User: The target is part of threonine–tRNA ligase from Flavonifractor, the enzyme that attaches threonine to its tRNA.

Target sequence: MVFGSIERFIGVITEHFAGAFPTWLSPVQVKILTITERADEYAKKVAAALNAQGFRVELDLRNEKIGKKIREAQLEKDPYMLVLGDKEAESGQVAVRHRADGDLGVMSLDAFTAQLKELVDSRSIK

Starting minibinder, 65 residues: QNEKKEIIKLFVEALKNVVRDAKEEFKEMEKEGASKEEMEEILKIFAKRFIKYIKHFIELLKKMQ

Modelled complex:
């Protein structure tokens, strides 16, 4: 009974997050970053699949170095980044980064989507 | 009702934190001797984040009507 109101939940989030929204509340939940333009069509397909499931996604297809794209996404406090190069496009996988947990490795889009859905549906603080 | 008030409080705090994060980043960049051009690039990132937060909360408020 001590925990159960939305007011207490929001108070806990405010105290612990230091200005970053949890994934379920973030304006952009997933930032998709291409290493080269060869991955652009794959990146668009990944974005479309995530959008179809109701996730808020943004693409960064600029002709820009991947290190700069990653830094800018970190400063925007986007909770998840998908880094997509030739290997990912050819294999149908995604390289996942979380703003707090760092590099989470390579996994299938389906595996990532399932993890994201669980976080969002449970209103996880992550 | 109460949920709306709490989401507005979270939004206000998030906006304050964008300003705080920007001030901290610029302080570090000045310490390290960053160029004016580098600081302007970073300012654009924080401005983009700020605007994105505002747009998102406008959409959330519309959904709660």
């Amino acid at each position: 009974m001590v925990f159960g109101s939305i007011e207490r939940f929001i108070g806990v989030i405010t105290e612990h997050f230091a200005g970053a929204f949890p994934t379920w509340l973030s304006p952009v939940q997933v930032k998709i970053l291409t290493i080269t333009e060869r991955a652009d069509e794959y990146a668009k397909k990944v974005a479309a699949a995530l959008n179809a499931q109701g996730f808020r996604v943004e693409l960064d297809l600029r002709n820009e170095k991947i290190g700069k794209k990653i830094r800018e996404a970190q400063l925007e406090k986007d909770p998840y980044m998908l880094v997509l190069g030739d290997k990912e496009a050819e294999s149908g996988q995604v390289a996942v980064r979380h703003r707090a947990d760092g590099d989470l490795g390579v996994m299938s889009l389906d595996a990532f989507t399932a993890q994201l859905k669980e976080l969002v549906d449970s209103r996880s603080i992550k | 009702q109460n949920e709306k008030k709490e989401i507005i409080k979270l939004f206000v705090e998030a906006l304050k934190n964008v300003v705080r994060d920007a001030k901290e980043e610029f302080k570090e960049m000045e310490k390290e001797g960053a160029s004016k051009e580098e600081m302007e690039e970073i300012l654009k990132i924080f401005a983009k984040r700020f605007i994105k937060y505002i747009k998102h909360f406008i959409e959330l408020l519309k959904k709660m009507q």

What is the site like?

Model: It has a largely hydrophobic region around target I10, F17, F21, L25 and P27, and a charged region around target E58, K68, R71, E72 and E76. The binder lays two helices across them. All structures and binding effects here come from computation rather than measurement. Each trial is compared with the template, the best design so far.

User: What does E to L at position 13 do?

Model: It gives a predicted gain and enters the template. On the binder's first helix, glutamate rests against target T14, while leucine reaches target F17 too. A nonpolar side chain probably suits that aromatic neighbor better.

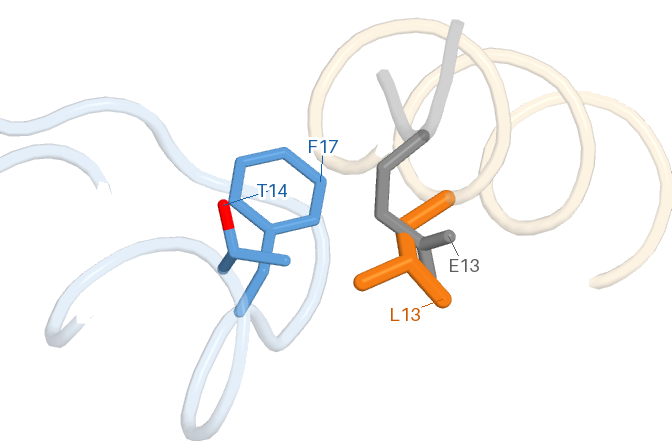
E to L at position 13, with the old side chain gray, the new one orange, and target T14 and F17 blue. In every panel, a dashed line is a polar contact in that particular model; the text counts only contacts that most of the models share.

User: And R to E at position 49?

Model: The predicted loss is large. On the second helix, arginine hydrogen-bonds to the backbone of target G19 and L75 and lies against E76 and K77. The variant cannot be placed reliably. Glutamate cannot donate those bonds, and target E76 may repel it.

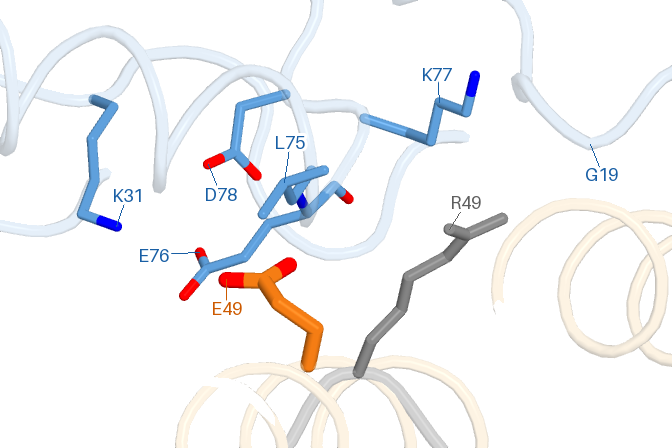
R to E at position 49, overlaid on the template's pose near target G19, L75, E76 and K77.

User: What about R to K at position 49?

Model: Predicted affinity is much lower, so arginine stays. Lysine bonds to the backbone of target L75 and E76 but loses G19 and K77. Positive charge alone seems insufficient without arginine's broad, branched tip.

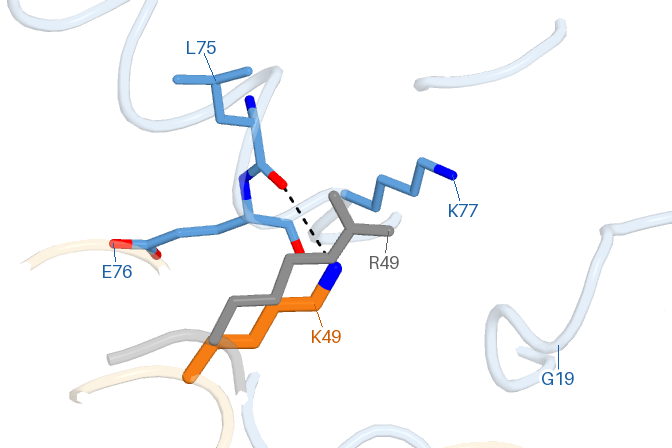
R to K at position 49, beside target G19, L75, E76 and K77.

User: How does I to L at position 7 fare?

Model: Predicted affinity is higher, and the mutation is kept. Isoleucine sits against target I10, whereas leucine only grazes it in this model, and binder L13 loses target T14. The contacts do not explain the gain.

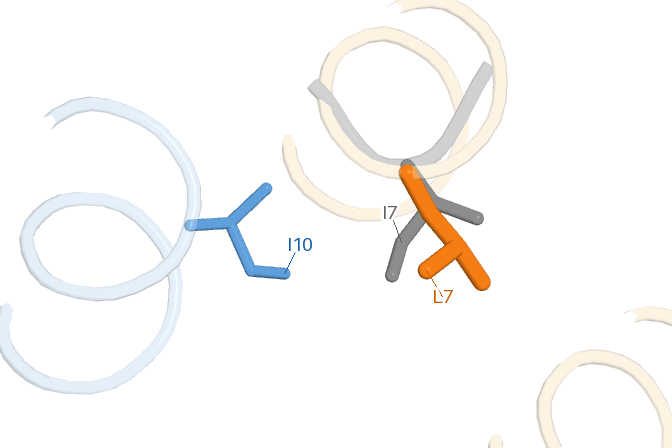
I to L at position 7, next to target I10.

User: What happens with E to G at position 3?

Model: Predicted affinity is about the same, and the template keeps glutamate. Its contact with target E7 disappears with glycine, which suggests that this pairing near the binder's tip contributes little.

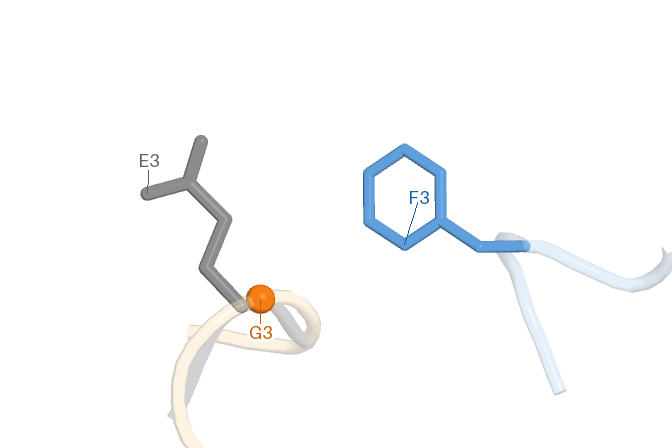
E to G at position 3 near target F3, with the old binder overlaid on the new pose.

User: And L to K at position 10?

Model: That causes a large predicted loss. Leucine nestles among target I10, I13, T14, F17 and F21, and the lysine variant has no dependable pose. Burying a charge in that mostly nonpolar patch is probably costly.

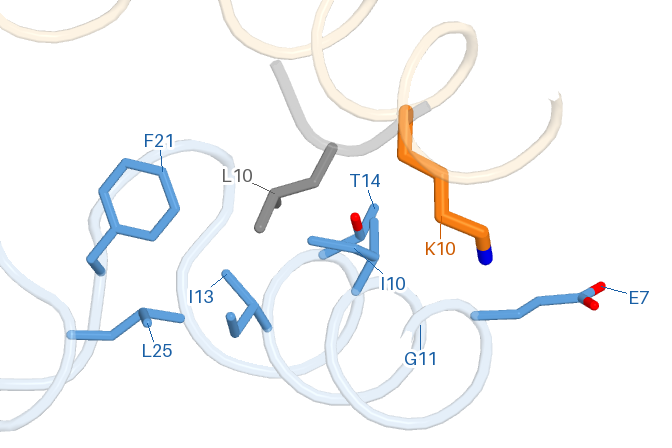
L to K at position 10, among target I10, I13, T14 and F21.

User: What comes of H to R at position 56?

Model: A predicted gain, which makes this the new template. Both side chains bond to the backbone of target L25 and touch P27. Arginine trades packing against target L25 and S26 for contact with the target's own R56, despite their like charges. Elsewhere, binder N2 gains a hydrogen bond to target E7. Arginine may reach the backbone more comfortably, though the cause is uncertain.

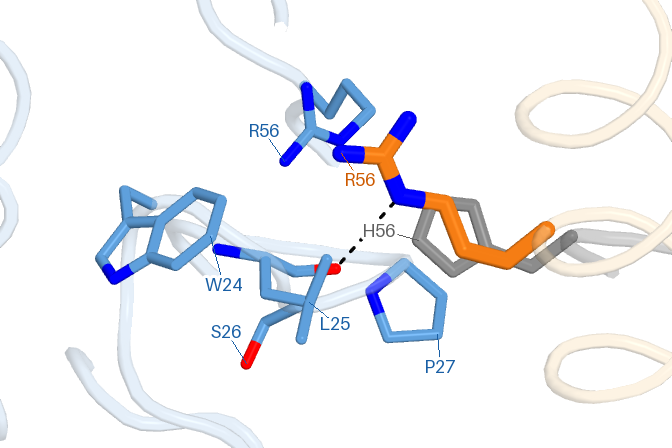
H to R at position 56, with target W24, L25, S26, P27 and R56.

User: What about combining I to T at position 42, I to V at position 45, K to R at position 48 and Y to N at position 53?

Model: Predicted affinity is higher, and all four carry forward. Binder K48 forms salt bridges with target E58 and E76 but sits near target K31. R48 instead pairs with target E72 and E76, avoiding that like charge. Binder V45 retains contact with target E72 and E76, while T42 loosens contact with target L75, and N53 with target F21 and P27. Better charge pairing is plausible, but this trial isolates no single mutation.

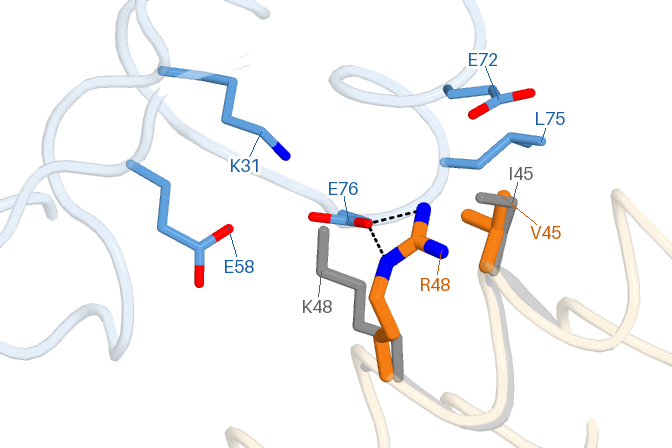
I to V at position 45 and K to R at position 48, with target K31, E58, E72 and E76.

User: How does R to Y at position 49 turn out?

Model: Predicted affinity falls sharply. Tyrosine still lies against target E76 and K77, but the backbone hydrogen bond shifts from L75 to E76. Binder L10 and L13 also lose target F17, so the ring may disturb how the whole binder sits.

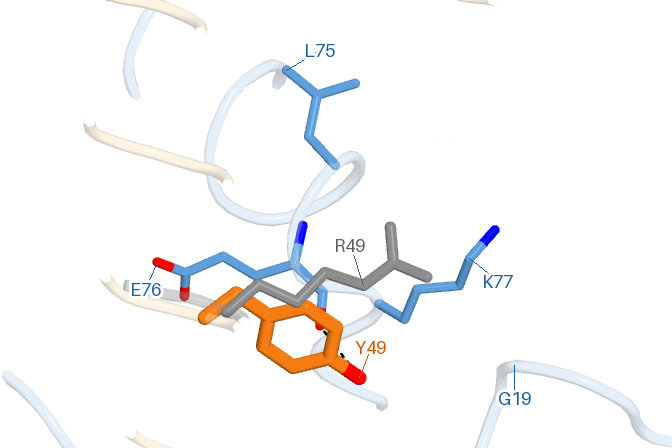
R to Y at position 49, near target G19, L75, E76 and K77.

User: And A to L at position 14?

Model: It brings a predicted loss. Alanine fits against target F17 and F21, while leucine meets G19, A20 and F21. Binder F11 loses target F21, and binder R20 loses its bond to the backbone of target A18. The extra bulk seems to displace its neighbors.

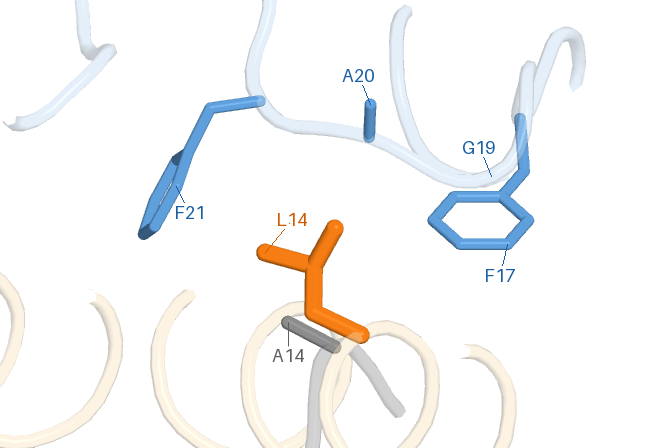
A to L at position 14, beside target F17, G19, A20 and F21.

User: What does E to A at position 32 do?

Model: The prediction is essentially unchanged, and the template stays. Neither residue makes lasting contact with the target, which probably explains the tolerance.

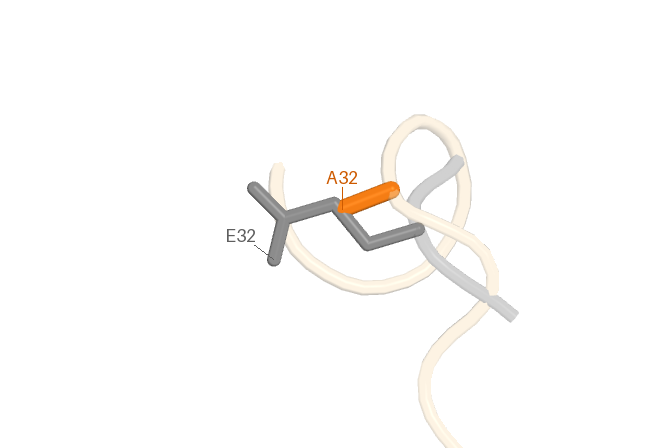
E to A at position 32, with no target residue near enough to draw.

User: What about R to D at position 56?

Model: Predicted affinity is far lower. In the current template, this arginine bonds to the backbone of target W24 and L25. No trustworthy pose emerges with aspartate. Although it could attract target R56, it is short and cannot donate those bonds, which likely matters more.

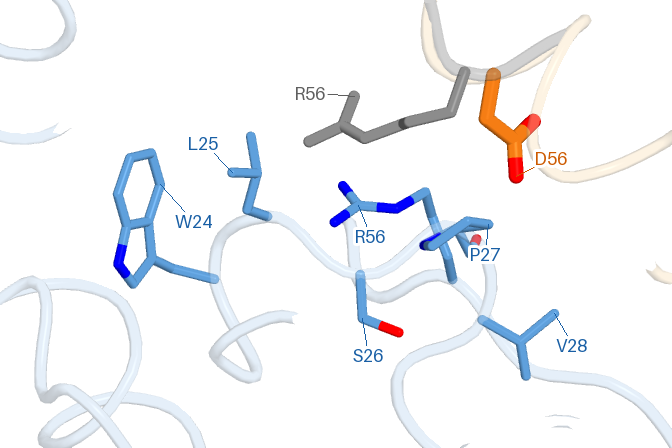
R to D at position 56, overlaid on the template's pose by target W24, L25, P27 and R56.

User: And N to R at position 17?

Model: Predicted affinity holds about level, so asparagine remains. Both residues lie along the target's F17, A18 and G19 loop. Arginine adds a hydrogen bond to the F17 backbone, perhaps offset by the cost of immobilizing a long side chain.

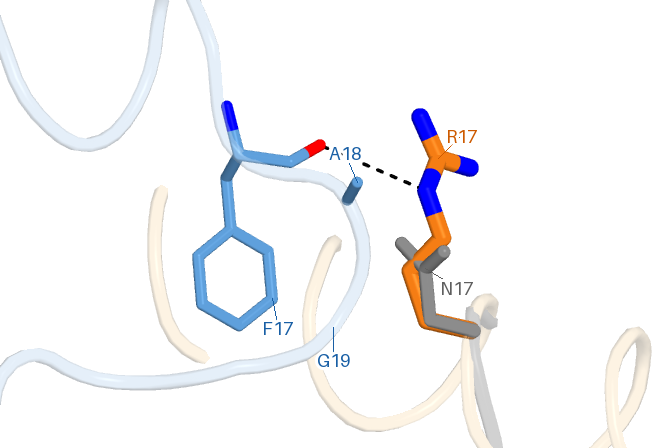
N to R at position 17, along target F17, A18 and G19.

User: How does E to A at position 6 fare?

Model: There is no appreciable predicted change, and the mutation is not kept. Glutamate only brushes target I10, G11 and T14, while alanine settles against I10. This position appears peripheral.

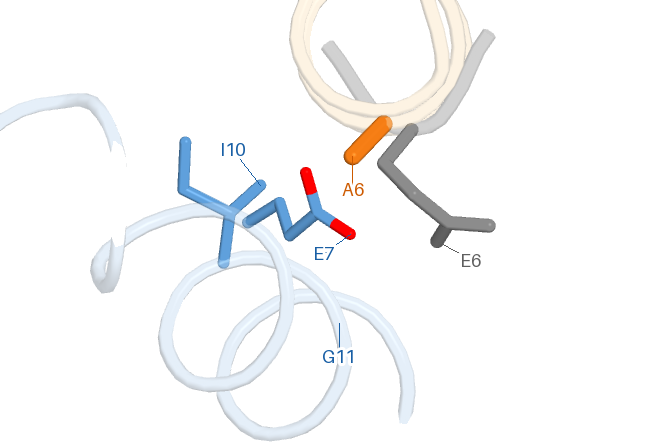
E to A at position 6, near target E7, I10 and G11.

User: What happens with E to D at position 25?

Model: Predicted affinity is lower. Both acids form a salt bridge with target R71, but aspartate, one carbon shorter, loses the contact with target L75. Glutamate's length probably lets it serve both.

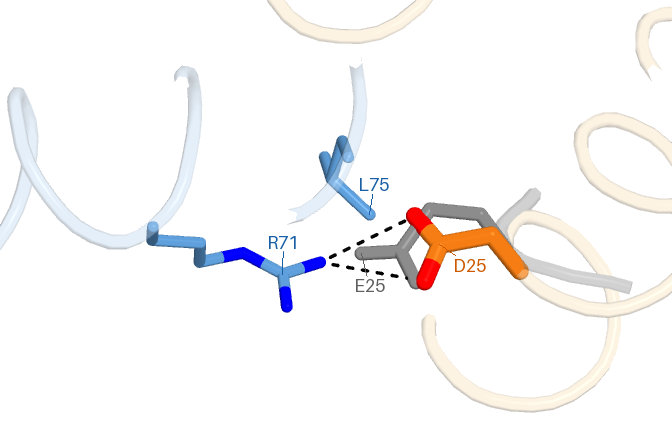
E to D at position 25, with target R71 and L75.

User: And L to M at position 10?

Model: The result is a predicted loss. Methionine keeps target F21 and reaches L25, but gives up leucine's contacts with I10, I13, T14 and F17. Both are hydrophobic, so leucine's branched shape seems to matter.

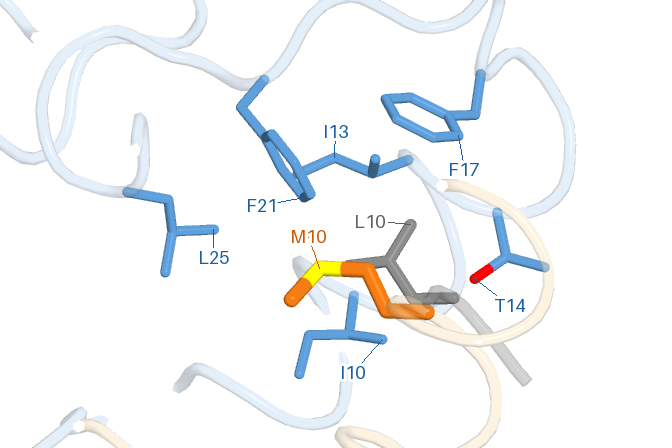
L to M at position 10, among target I10, I13, T14, F17, F21 and L25.

User: What about L to K at position 7, L to Q at position 10, E to K at position 59 and K to R at position 63 together?

Model: They produce a large predicted loss. In the template, binder L7 touches target I10 and L10 fills the nonpolar patch, while E59 skims target R56 and K63 has no stable contact. The variant's placement is uncertain. Making both leucines polar is a likely cause, though the four effects cannot be separated.

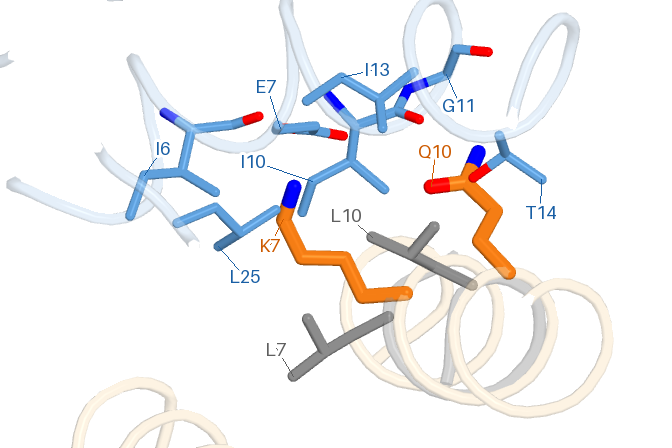
L to K at position 7 and L to Q at position 10, overlaid on the template's pose near target I10, I13, T14 and L25.

User: And L to G at position 13, R to T at position 56, E to H at position 59 and L to M at position 60?

Model: Predicted affinity drops steeply, leaving the template as it is. No reliable pose is found. The mutations remove binder L13, which covers target F17, and the arginine that bonds to target W24 and L25. Glycine may also weaken the helix. Binder E59 and L60 have only light contacts to lose, with target R56 and L25, but no one mutation can be blamed.

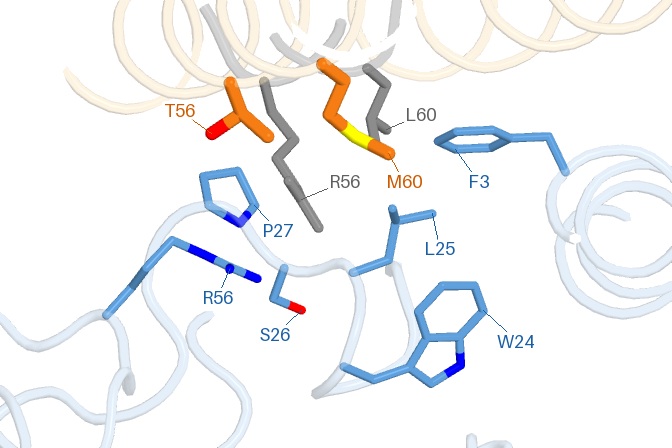
R to T at position 56 and L to M at position 60, near target W24, L25, P27 and R56.

User: Which design is best overall?

Model: The template formed by the combined mutations at positions 42, 45, 48 and 53. It differs from the start by carrying L7, L13, T42, V45, R48, N53 and R56. Its predicted affinity is much higher than the starting design's, and its interface is modelled with confidence.

Final sequence: QNEKKELIKLFVLALKNVVRDAKEEFKEMEKEGASKEEMEETLKVFARRFIKNIKRFIELLKKMQ

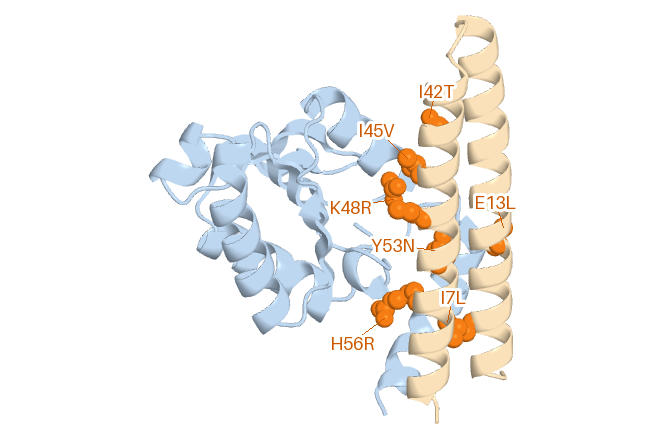
The whole final complex, with the target pale blue, the binder pale orange and side chains that differ from the start as orange spheres.

User: What does this target want from a binder?

Model: On the first helix, the predictions favor leucines at positions 7, 10 and 13 against target I10, F17 and F21, a small alanine at 14, and a glutamate at 25 long enough to reach both target R71 and L75. On the second, they favor arginines at 49 and 56 that donate hydrogen bonds to the target's backbone. The best model also pairs binder R48 and K52 with the acidic cluster of target E58, E72 and E76.

The predictions disfavor charge or a different hydrophobic shape at binder position 10, extra bulk at 14, a shorter acid at 25, and acids at 49 or 56. At 49, even lysine falls well short. The mutations tried at 3, 6, 17 and 32 make little predicted difference.